# Side-chain substitutions in a nanobody directed at an SCO family protein

The target was an SCO family protein from Pseudomonadota, possibly a single domain of it.

Target sequence: MMAEKAKEGNVHVQIHDEVLRDQDGREVRFKRDILDDRVVVMDFVYTTCTTVCPVLTALMKKLQDRLGERLGKDVFLVSVTVDPVHDTPSKLKAYASRHGAKAGWIWLTGEKHRVDKVLKGLGAYSADYTQHPAMVLVGDAGSGEWKRFYGFPSIDQIEKAVEALLAKRGQ

The binder was a nanobody of 114 residues, numbered here sequentially along the chain rather than by an antibody scheme.

Starting sequence: QVQLVESGGGLVQAGGSLRLSCAASGSISSIPIMGWYRQAPGKQRELVAAIIDEDLILYADSVKGRFTLSRDNAKNTVYLQMNSLKPEDTAVYYCNVMGVEEYWGQGTQVTVSS

Predicted starting complex, target first:
């Protein structure tokens, strides 16, 4: 039997270029510094999540390994916290290290109102962050092309979306 | 729909072993992510172990080296071998299937007495 696909679709998102902080505590502009000029695979987690986030992070780790030398060049992984009050840069860095994140996998937090605005524009905001559904976004902010996966997409599904975007960029 | 049938829970002395099984049946078109979660009274449900794909098994730090998750792909059944059990392993253990939709078992009680 063929593998069952995670629910996916092309989506329009609104990118708010808020000032956030990465896992090293550096101030970064969400669009200008993180999303522009690259293909990104984005997920949404919080470090105190004991259910879906470990599984989603393991999927992202396997994708990191599959991307190899592409990671940190034309493809980046981006994890945005849905609980920025608890998830300080140092807590995100510790979480990322425990899960084997390498350079090219960027972890974002910031002031709550700024992170919330970013999440709302992405369609990833929940008033109760513990009820946040699993999702992955794959996109290119320059072209405005985004694909959303609800649930747990396969690595092959994510890679296919990444390759399609890279092909359009002239790769 | 997917149905999950769990078995193997019970009462055991500290240091003992139990083997949980979970058979997934119904309209399964792929080999899904399968695993076990647990919830102790007054605590959050937490991941114990999950088979993510053919070559990736994720374990909670608290059970690494003591618990072993395995799968029979032909039967869509997972087994959780729990060795060196501790009182803090006492919980209701839930089988879970994740994919396009999420399915949970009814839960099986594991009680580890000191």
């Amino acid at each position: 039997m063929m593998a069952e696909k995670a629910k996916e679709g092309n989506v329009h998102v609104q990118i708010h270029d808020e000032v956030l902080r990465d896992q090293d505590g550096r101030e970064v502009r969400f669009k200008r510094d993180i999303l522009d000029d690259r293909v990104v695979v984005m997920d949404f987690v919080y470090t105190t999540c004991t259910t879906v986030c470990p599984v989603l992070t393991a999927l992202m780790k396997k994708l990191q390994d599959r991307l190899g030398e592409r990671l940190g060049k034309d493809v980046f992984l981006v994890s945005v916290t849905v609980d920025p009050v608890h998830d300080t840069p140092s807590k995100l860095k510790a979480y990322a290290s425990r899960h084997g994140a390498k350079a090219g996998w960027i972890w974002l937090t910031g002031e709550k109102h700024r992170v919330d605005k970013v999440l709302k524009g992405l369609g990833a905001y929940s008033a109760d962050y513990t009820q946040h559904p699993a999702m992955v976004l794959v996109g290119d902010a320059g072209s405005g092309e985004w694909k959303r996966f609800y649930g747990f997409p396969s690595i092959d599904q994510i890679e296919k979306a990444v390759e399609a975007l890279l092909a359009k960029r002239g790769q | 729909q997917v149905q999950l049938v769990e078995s193997g829970g019970g009462l055991v002395q500290a240091g003992g072993s139990l083997r949980l099984s979970c058979a997934a049946s119904g309209s399964i078109s792929s080999i899904p992510i399968m695993g076990w979660y647990r919830q102790a009274p007054g605590k959050q449900r937490e991941l114990v172990a999950a088979i993510i794909d053919e070559d990736l098994i994720l374990y909670a730090d608290s059970v690494k080296g003591r618990f072993t998750l395995s799968r029979d792909n032909a039967k869509n059944t997972v087994y959780l071998q729990m060795n060196s059990l501790k009182p803090e392993d006492t919980a209701v253990y839930y089988c879970n299937v994740m994919g396009v939709e999420e399915y949970w078992g009814q839960g099986t009680q594991v009680t580890v007495s000191s």

The site comprised the target's N-terminal segment, a loop bearing Thr50 and Thr51, a helical face from Pro54 to Lys62, and a loop bearing Phe152. Initially, the binder's CDR1 and CDR3 met the N-terminal segment and Phe152, CDR2 lay along the helix, and the framework met the threonines.

All structures were computed, and every statement about binding rests on a prediction rather than a measurement. A script chose the substitutions, making each variant from the running best.

## 1. Positions 30 and 100

With Ser30→Pro in CDR1 and Val100→Ile in CDR3, the predicted binding verdict was a worsening. Ser30 had rested against the target's Ala3 and Glu4 and hydrogen-bonded to the Glu4 backbone. Proline, which cannot donate a hydrogen bond, kept no lasting contact. Ile100 only grazed the target, whereas valine had packed against its Glu4 and Ala6. Either change could have been responsible, and neither was kept.

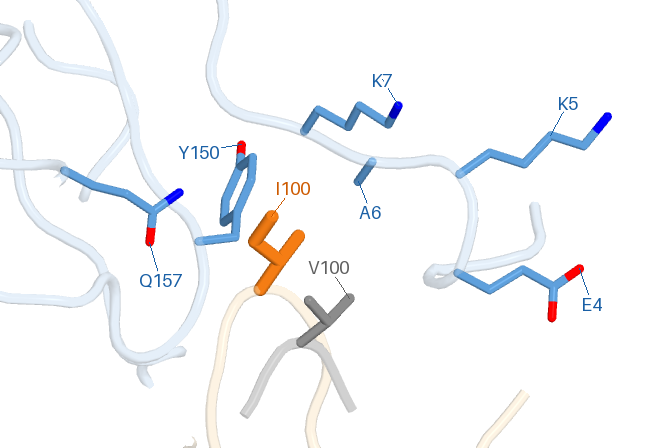
Val100→Ile near the target's Glu4, Ala6, Lys7 and Tyr150, with the old side chain gray, the new one orange and target residues blue. In every panel, a dashed line is a polar contact in that particular model; some don't hold up in repeat predictions, and the text doesn't count them.

## 2. Position 29

The Ser29→Gln variant's predicted engagement with the target remained steady. This CDR1 serine had only brushed target residues Met2 to Glu4, and the longer glutamine found no consistent partner. Little seemed to be at stake here in this pose, and serine stayed.

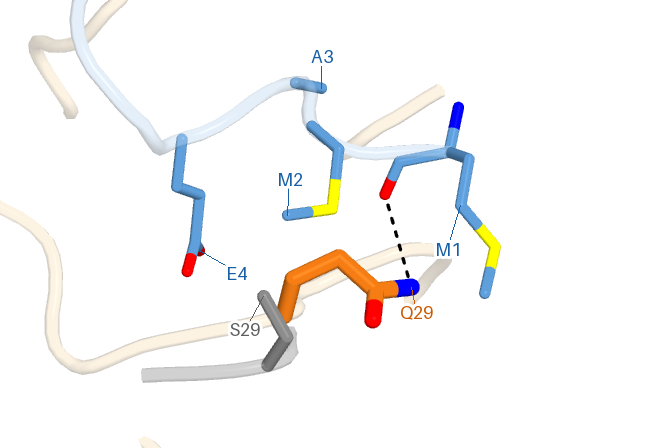
Ser29→Gln beside target residues Met1 to Glu4.

## 3. Positions 52 and 53

With Ile52→Tyr and Asp53→Thr in CDR2, the binder was expected to bind far less tightly, and could not be placed reliably. Ile52 had covered the target's hydrophobic Val55 and Leu59, while Asp53 had formed a salt bridge with its Lys62. A hydroxyl-bearing ring at the nonpolar patch or the lost charge may have mattered. The pair was discarded.

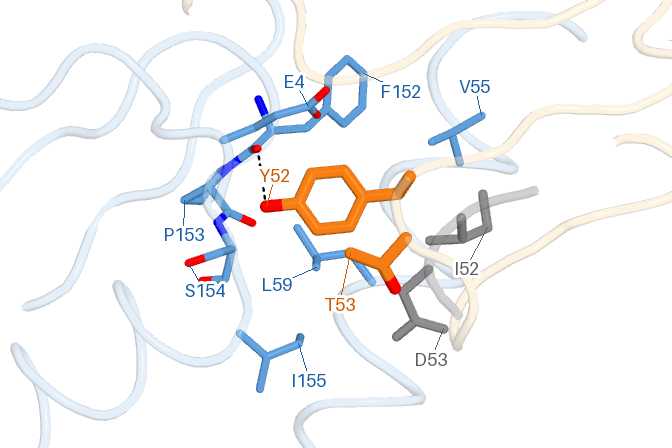
Ile52→Tyr and Asp53→Thr with the target's Val55, Leu59 and Phe152.

## 4. Positions 30, 52 and 100

For the Ser30→Thr, Ile52→Leu and Val100→Ser variant, predicted affinity stayed level with the running best. Threonine retained a hydroxyl and the bond to the target's Glu4 backbone, and leucine covered its Val55 and Leu59 as isoleucine had. Ser100 exchanged packing against the target's Glu4 for a hydrogen bond and lay against Ala6 and Lys7. Preserved or replaced contacts plausibly explained the tie, and the starting design stood.

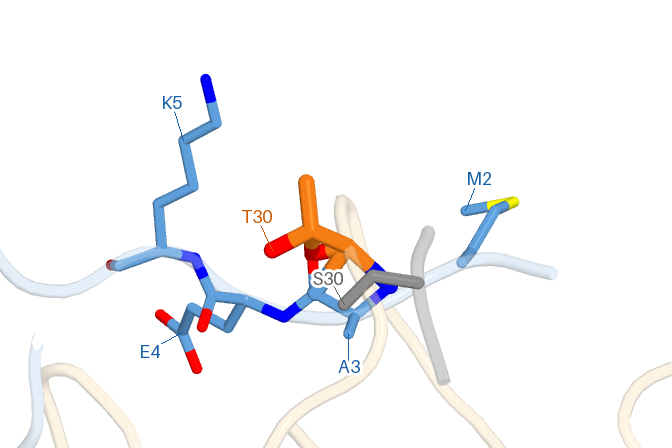
Ser30→Thr beside target residues Met2 to Lys5.

## 5. Positions 29, 33 and 101

After Ser29→Asp, Ile33→Phe and Glu101→Arg, the binder was modelled to hold on about as tightly as the running best. In CDR1, Phe33 met the target's Val55 and Phe152, the same hydrophobic partners as isoleucine, and Asp29 made no lasting contact. CDR3 position 101 lacked a partner with either charge. None of these was adopted.

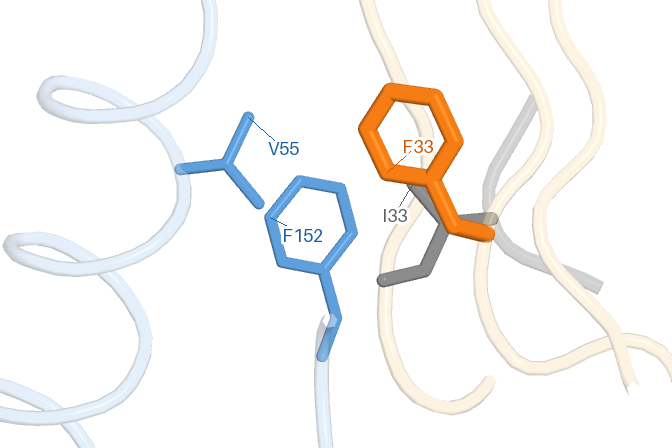
Ile33→Phe with the target's Val55 and Phe152.

## 6. Positions 53, 58 and 100

With Asp53→Tyr, Leu58→Pro and Val100→Ile, the predicted verdict was improved binding. The pose shifted, and Tyr53 gave up the salt bridge to the target's Lys62, instead lying against Pro153 and Ser154 and hydrogen-bonding to the backbone of Phe152 and Ser154. In CDR2, Pro58 kept the target's Ala58 but lost Pro54, while Leu56 gained the target's Leu59. Ile100 touched the target's Glu4. No one substitution could be credited, and all three entered the new running best.

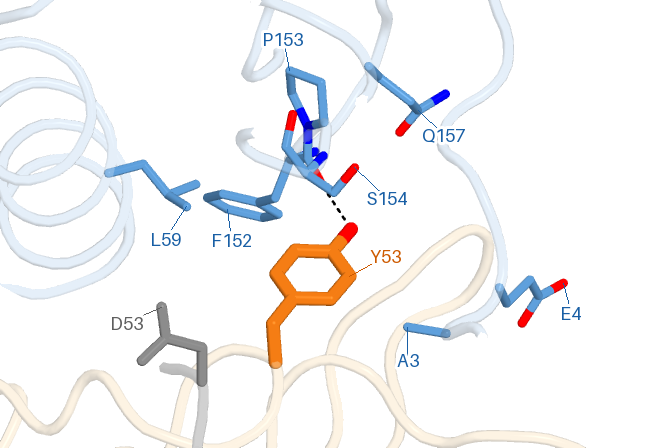
Asp53→Tyr with the target's Phe152, Pro153 and Ser154.

## 7. Positions 32, 53 and 100

The Pro32→Leu, Tyr53→Arg and Ile100→Asn variant's predicted engagement faded sharply, leaving no trustworthy pose. Pro32 had only skimmed the target's Ala3 and Glu4, but may have stiffened CDR1. Arginine removed the tyrosine ring and brought positive charge to a position that had once paired with the target's Lys62, while asparagine made position 100 polar. The causes were inseparable, and the variant was dropped.

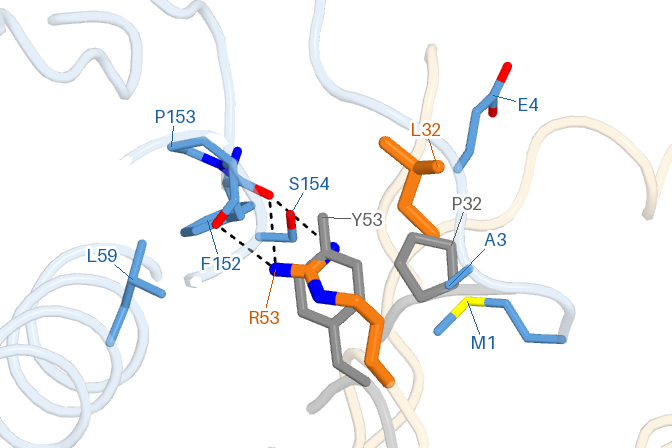
Tyr53→Arg and Pro32→Leu with the target's Ala3, Glu4 and Phe152 to Ser154.

## 8. Positions 53, 56 and 100

With Tyr53→Ser, Leu56→Ala and Ile100→Phe, the binder was expected to bind much less tightly. In a shifted pose, Ser53 lost the tyrosine's contacts and merely grazed the target's Lys62. Ala56 kept that lysine but no longer reached Ala58 or Leu59 on the target helix. Phe100 moved from the target's Glu4 to its Lys7 and Tyr150. Shrinking the CDR2 side chains may have outweighed new helix contacts by the binder's Ile52 and Met98. Nothing was kept.

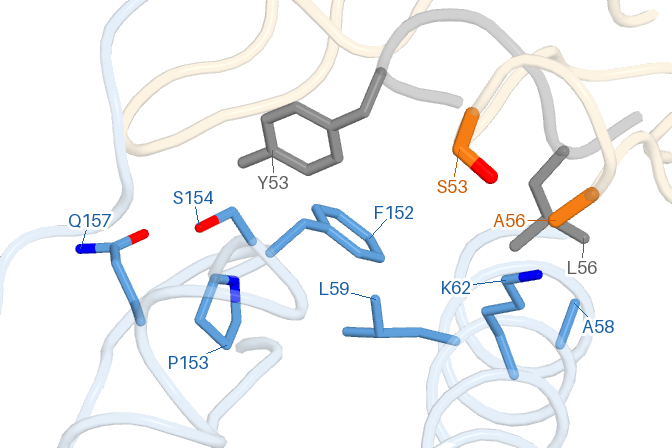
Tyr53→Ser and Leu56→Ala with the target's Ala58, Leu59, Lys62 and Phe152.

## 9. Position 53

For the Tyr53→Asp variant, predicted affinity rose above the running best. Aspartate abandoned the target's Phe152 loop and restored the salt bridge with its Lys62. As the pose shifted, the binder's Ser27 met the target's Met2 and formed a backbone hydrogen bond with Ala3. Binder Ile33 traded the target's Val55 for Lys5, and Ser30 left Ala3. The gain probably reflected both charge pairing and the reseated CDR1. This became the running best, differing from the start only by Pro58 and Ile100.

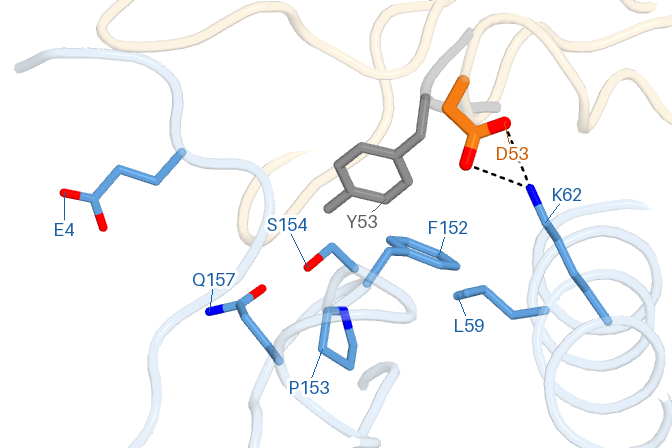
Tyr53→Asp with the target's Lys62 and Phe152 to Ser154.

## 10. Positions 29, 50 and 56

After Ser29→Thr, Ala50→Leu and Leu56→Met, the binder was predicted to hold on far more loosely than the running best, with no dependable placement. Ser29 had by now hydrogen-bonded to the backbone of the target's Ala3, so branching there may have been disruptive. In CDR2, Ala50 had sat just beside the target's Val55, where leucine might not fit, and Leu56 had spanned its Ala58, Leu59 and Lys62. The set was rejected without a culprit being identified.

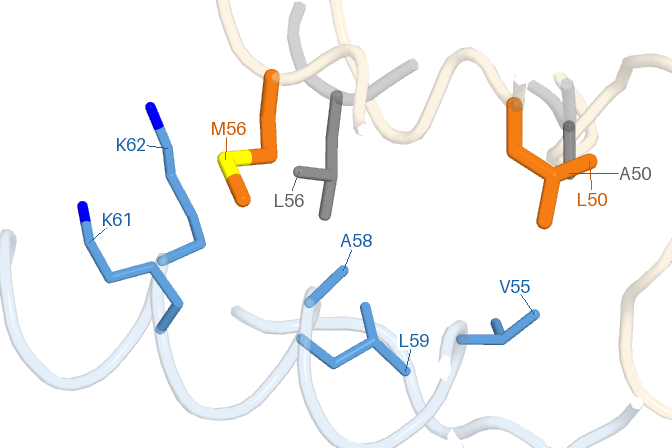
Leu56→Met and Ala50→Leu with the target's Val55, Ala58, Leu59 and Lys62.

## 11. Position 33

For Ile33→Phe alone, the predicted verdict was greatly worsened binding. Isoleucine had contacted the target's Lys5 and Phe152, whereas phenylalanine met Val55 and Phe152. The pose shifted, separating the binder's Ser27 from the target's Met2 and Ala3, and Met98 from its Val55. The ring had been tolerated in variant 5, so it apparently conflicted with the newer arrangement in particular. Isoleucine was retained.

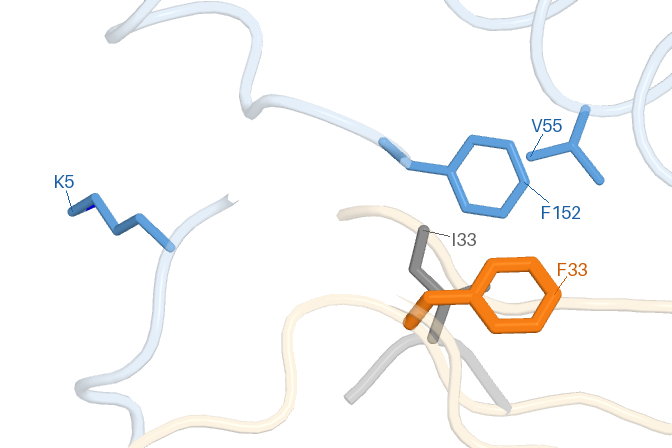
Ile33→Phe with the target's Lys5, Val55 and Phe152.

## 12. Position 100

The Ile100→Val variant's predicted engagement faded greatly. Isoleucine had formed a backbone hydrogen bond with the target's Glu4 and packed against Glu4, Ala6 and Lys7. Valine, one carbon smaller, kept only the Glu4 packing, and the binder's Ser27 also released the target's Met2 and Ala3. Ile100 stayed. It seemed to help seat the N-terminal segment in this background, although variant 1 showed that it guaranteed no benefit elsewhere.

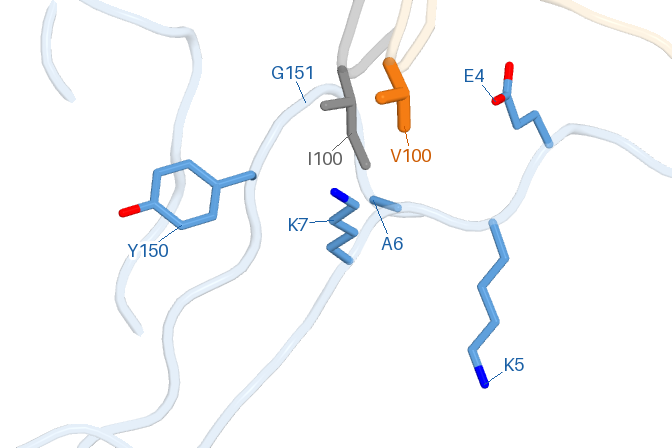
Ile100→Val beside target residues Glu4 to Lys7.

## 13. Positions 56, 100 and 103

With Leu56→Tyr, Ile100→Val and Tyr103→Ile, the binder was expected to bind far less tightly. Tyr56 exchanged the target's Leu59 for Lys61, Val100 only skimmed its Lys5 and Tyr150, and CDR3 position 103 lost its Ala3. The binder's Ser27 and Ile33 also left the N-terminal segment. Valine alone had already produced a large predicted loss, so the other substitutions could not be judged. All were discarded.

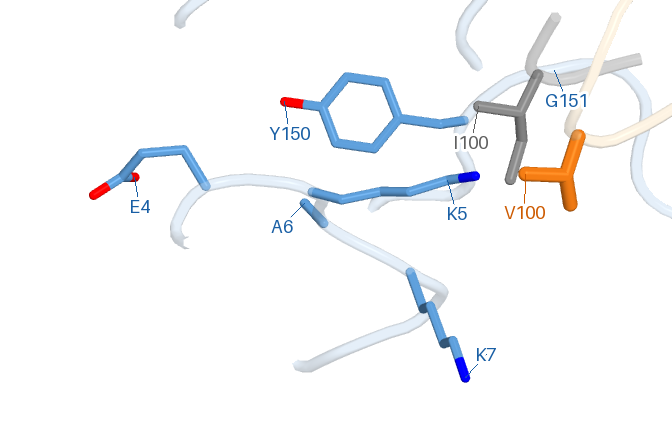
Ile100→Val with the target's Glu4 to Lys7 and Tyr150.

## 14. Positions 55 and 99

For the Asp55→Thr and Gly99→Asn variant, predicted affinity fell steeply, and the complex could not be modelled with confidence. Threonine removed the charge through which Asp55, in CDR2, had paired with the target's Lys62. Gly99, in CDR3, had lain close to the target's Glu4, Lys5, Gly151 and Phe152, where a side chain may have found no room. Neither change was isolated or kept.

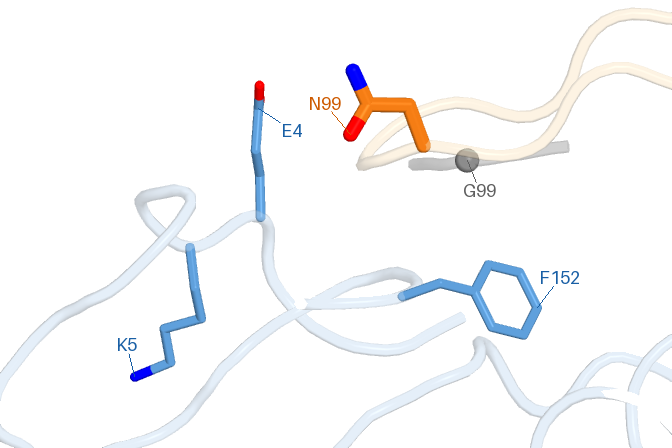
Gly99→Asn with the target's Glu4, Lys5 and Phe152.

## 15. Positions 31 and 102

After Ile31→Asp and Glu102→Met, the binder was predicted to hold on more tightly than the running best. In CDR1, slight contact with the target's Lys5 became a hydrogen bond from the Asp31 backbone, and the acidic side chain may have suited that lysine. In CDR3, methionine packed against the target's Val52, a nonpolar residue that glutamate had only brushed. Framework Glu46 also gained contact with the target's Thr50. Both substitutions were carried forward, their separate contributions unknown.

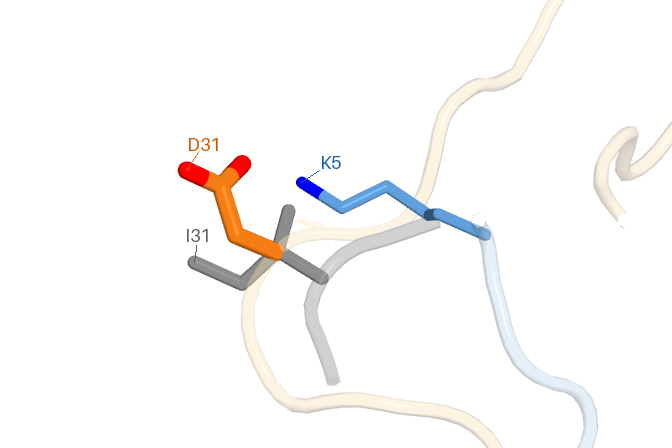
Ile31→Asp beside the target's Lys5.

## 16. Positions 28, 56 and 98

With Ile28→Tyr, Leu56→Trp and Met98→Val, the predicted verdict was much worse binding. In a shifted pose, Tyr28 of CDR1 went from slight contact to packing against the target's Met1, with backbone bonds to Met2 and Glu4. Trp56 swapped the target's Lys62 for Lys61, while Val98 of CDR3 kept its Val55 and Phe152. However, the binder's Ser27 and Asp31 lost their hydrogen bonds, and Ile33 left the target's Lys5. The new contacts apparently failed to compensate, and the variant was dropped.

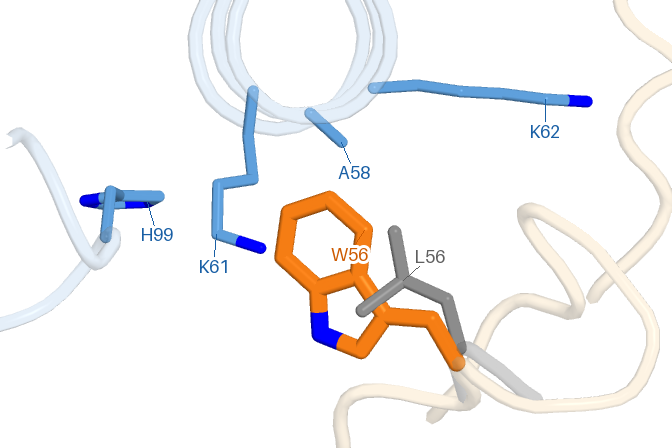
Leu56→Trp with the target's Ala58, Lys61 and Lys62, the old binder laid onto the new pose.

## 17. Position 52

The Ile52→Phe variant's predicted engagement remained steady. The larger ring reached the target's Leu59 as well as Val55, and the binder's Asp55 backbone gained a hydrogen bond to the target's Lys62. Meanwhile, Asp53 lost its salt bridge and Glu46 its contact with the target's Thr50. Gains and losses seemed to cancel, and isoleucine stayed.

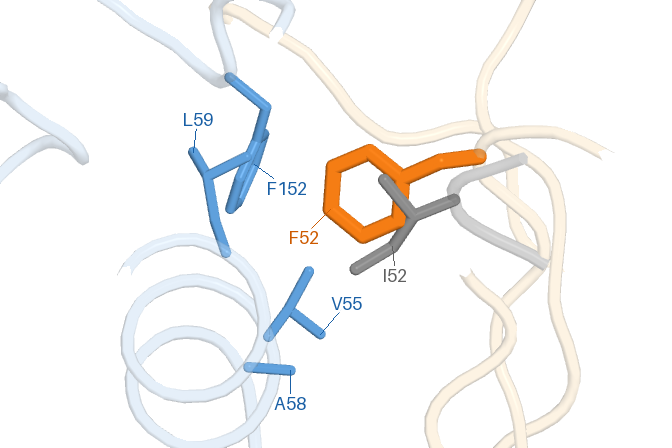
Ile52→Phe with the target's Val55, Ala58, Leu59 and Phe152.

## 18. Positions 27, 53 and 98

With Ser27→Thr, Asp53→Glu and Met98→Gln, the binder was expected to bind far less tightly. Thr27 touched the target's Met1 in place of Met2 and Ala3, and Asp31 lost its bond to the target's Lys5. Glu53, though still acidic, only grazed the target's Ile155, leaving Asp55 to pair with Lys62. Polar Gln98 kept the target's Phe152 but lost Val55. Any of these losses may have contributed, and the running best stood.

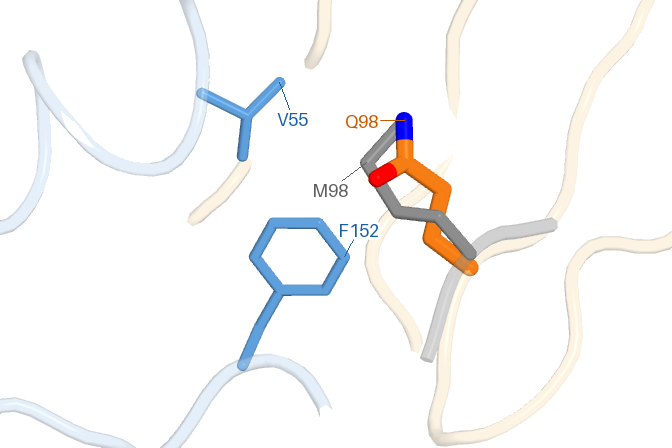
Met98→Gln with the target's Val55 and Phe152.

## The resulting design

The best design was variant 15, carrying Ile31→Asp, Leu58→Pro, Val100→Ile and Glu102→Met. Its interface was modelled with confidence, and its predicted binding was far better than that of the start.

Final sequence: QVQLVESGGGLVQAGGSLRLSCAASGSISSDPIMGWYRQAPGKQRELVAAIIDEDLIPYADSVKGRFTLSRDNAKNTVYLQMNSLKPEDTAVYYCNVMGIEMYWGQGTQVTVSS

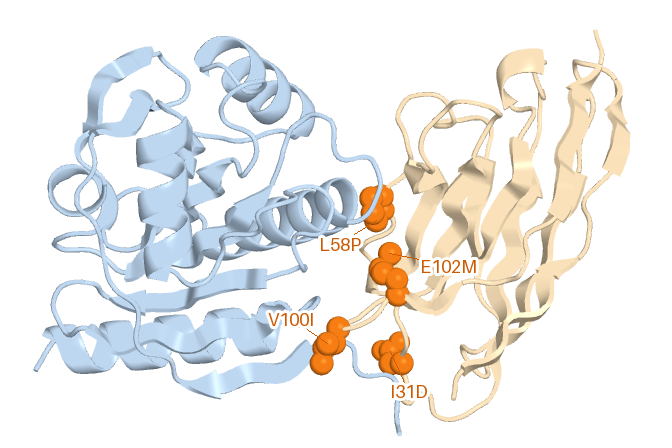
The whole final complex, with the target pale blue, the binder pale orange and side chains that differ from the start as orange spheres.

## What the target wants from a binder

The predictions favored a binder that secured the target's N-terminal segment through backbone hydrogen bonds from Ser27, Asp31 and Ile100. Several large losses coincided with release of this segment. In the final pose, branched aliphatic isoleucines at binder positions 33 and 100 had the clearest support from single substitutions.

Along the target helix and Phe152, the predictions favored nonpolar side chains: isoleucine, leucine or phenylalanine at binder position 52, leucine at 56 and methionine at 98. Aspartate at 53, facing the target's Lys62, was preferred to tyrosine, although its salt bridge was not indispensable. Pro58, Asp31 and Met102 were supported only in combinations. The binder's Tyr37, Arg45, Glu46 and Leu47 held the target's threonine loop but were never varied.

Once the N-terminal segment was seated, the predictions argued against phenylalanine at 33 and valine at 100. Replacing Leu56 or Met98, or enlarging Ala50 or Gly99, also accompanied large predicted losses, though always alongside other substitutions.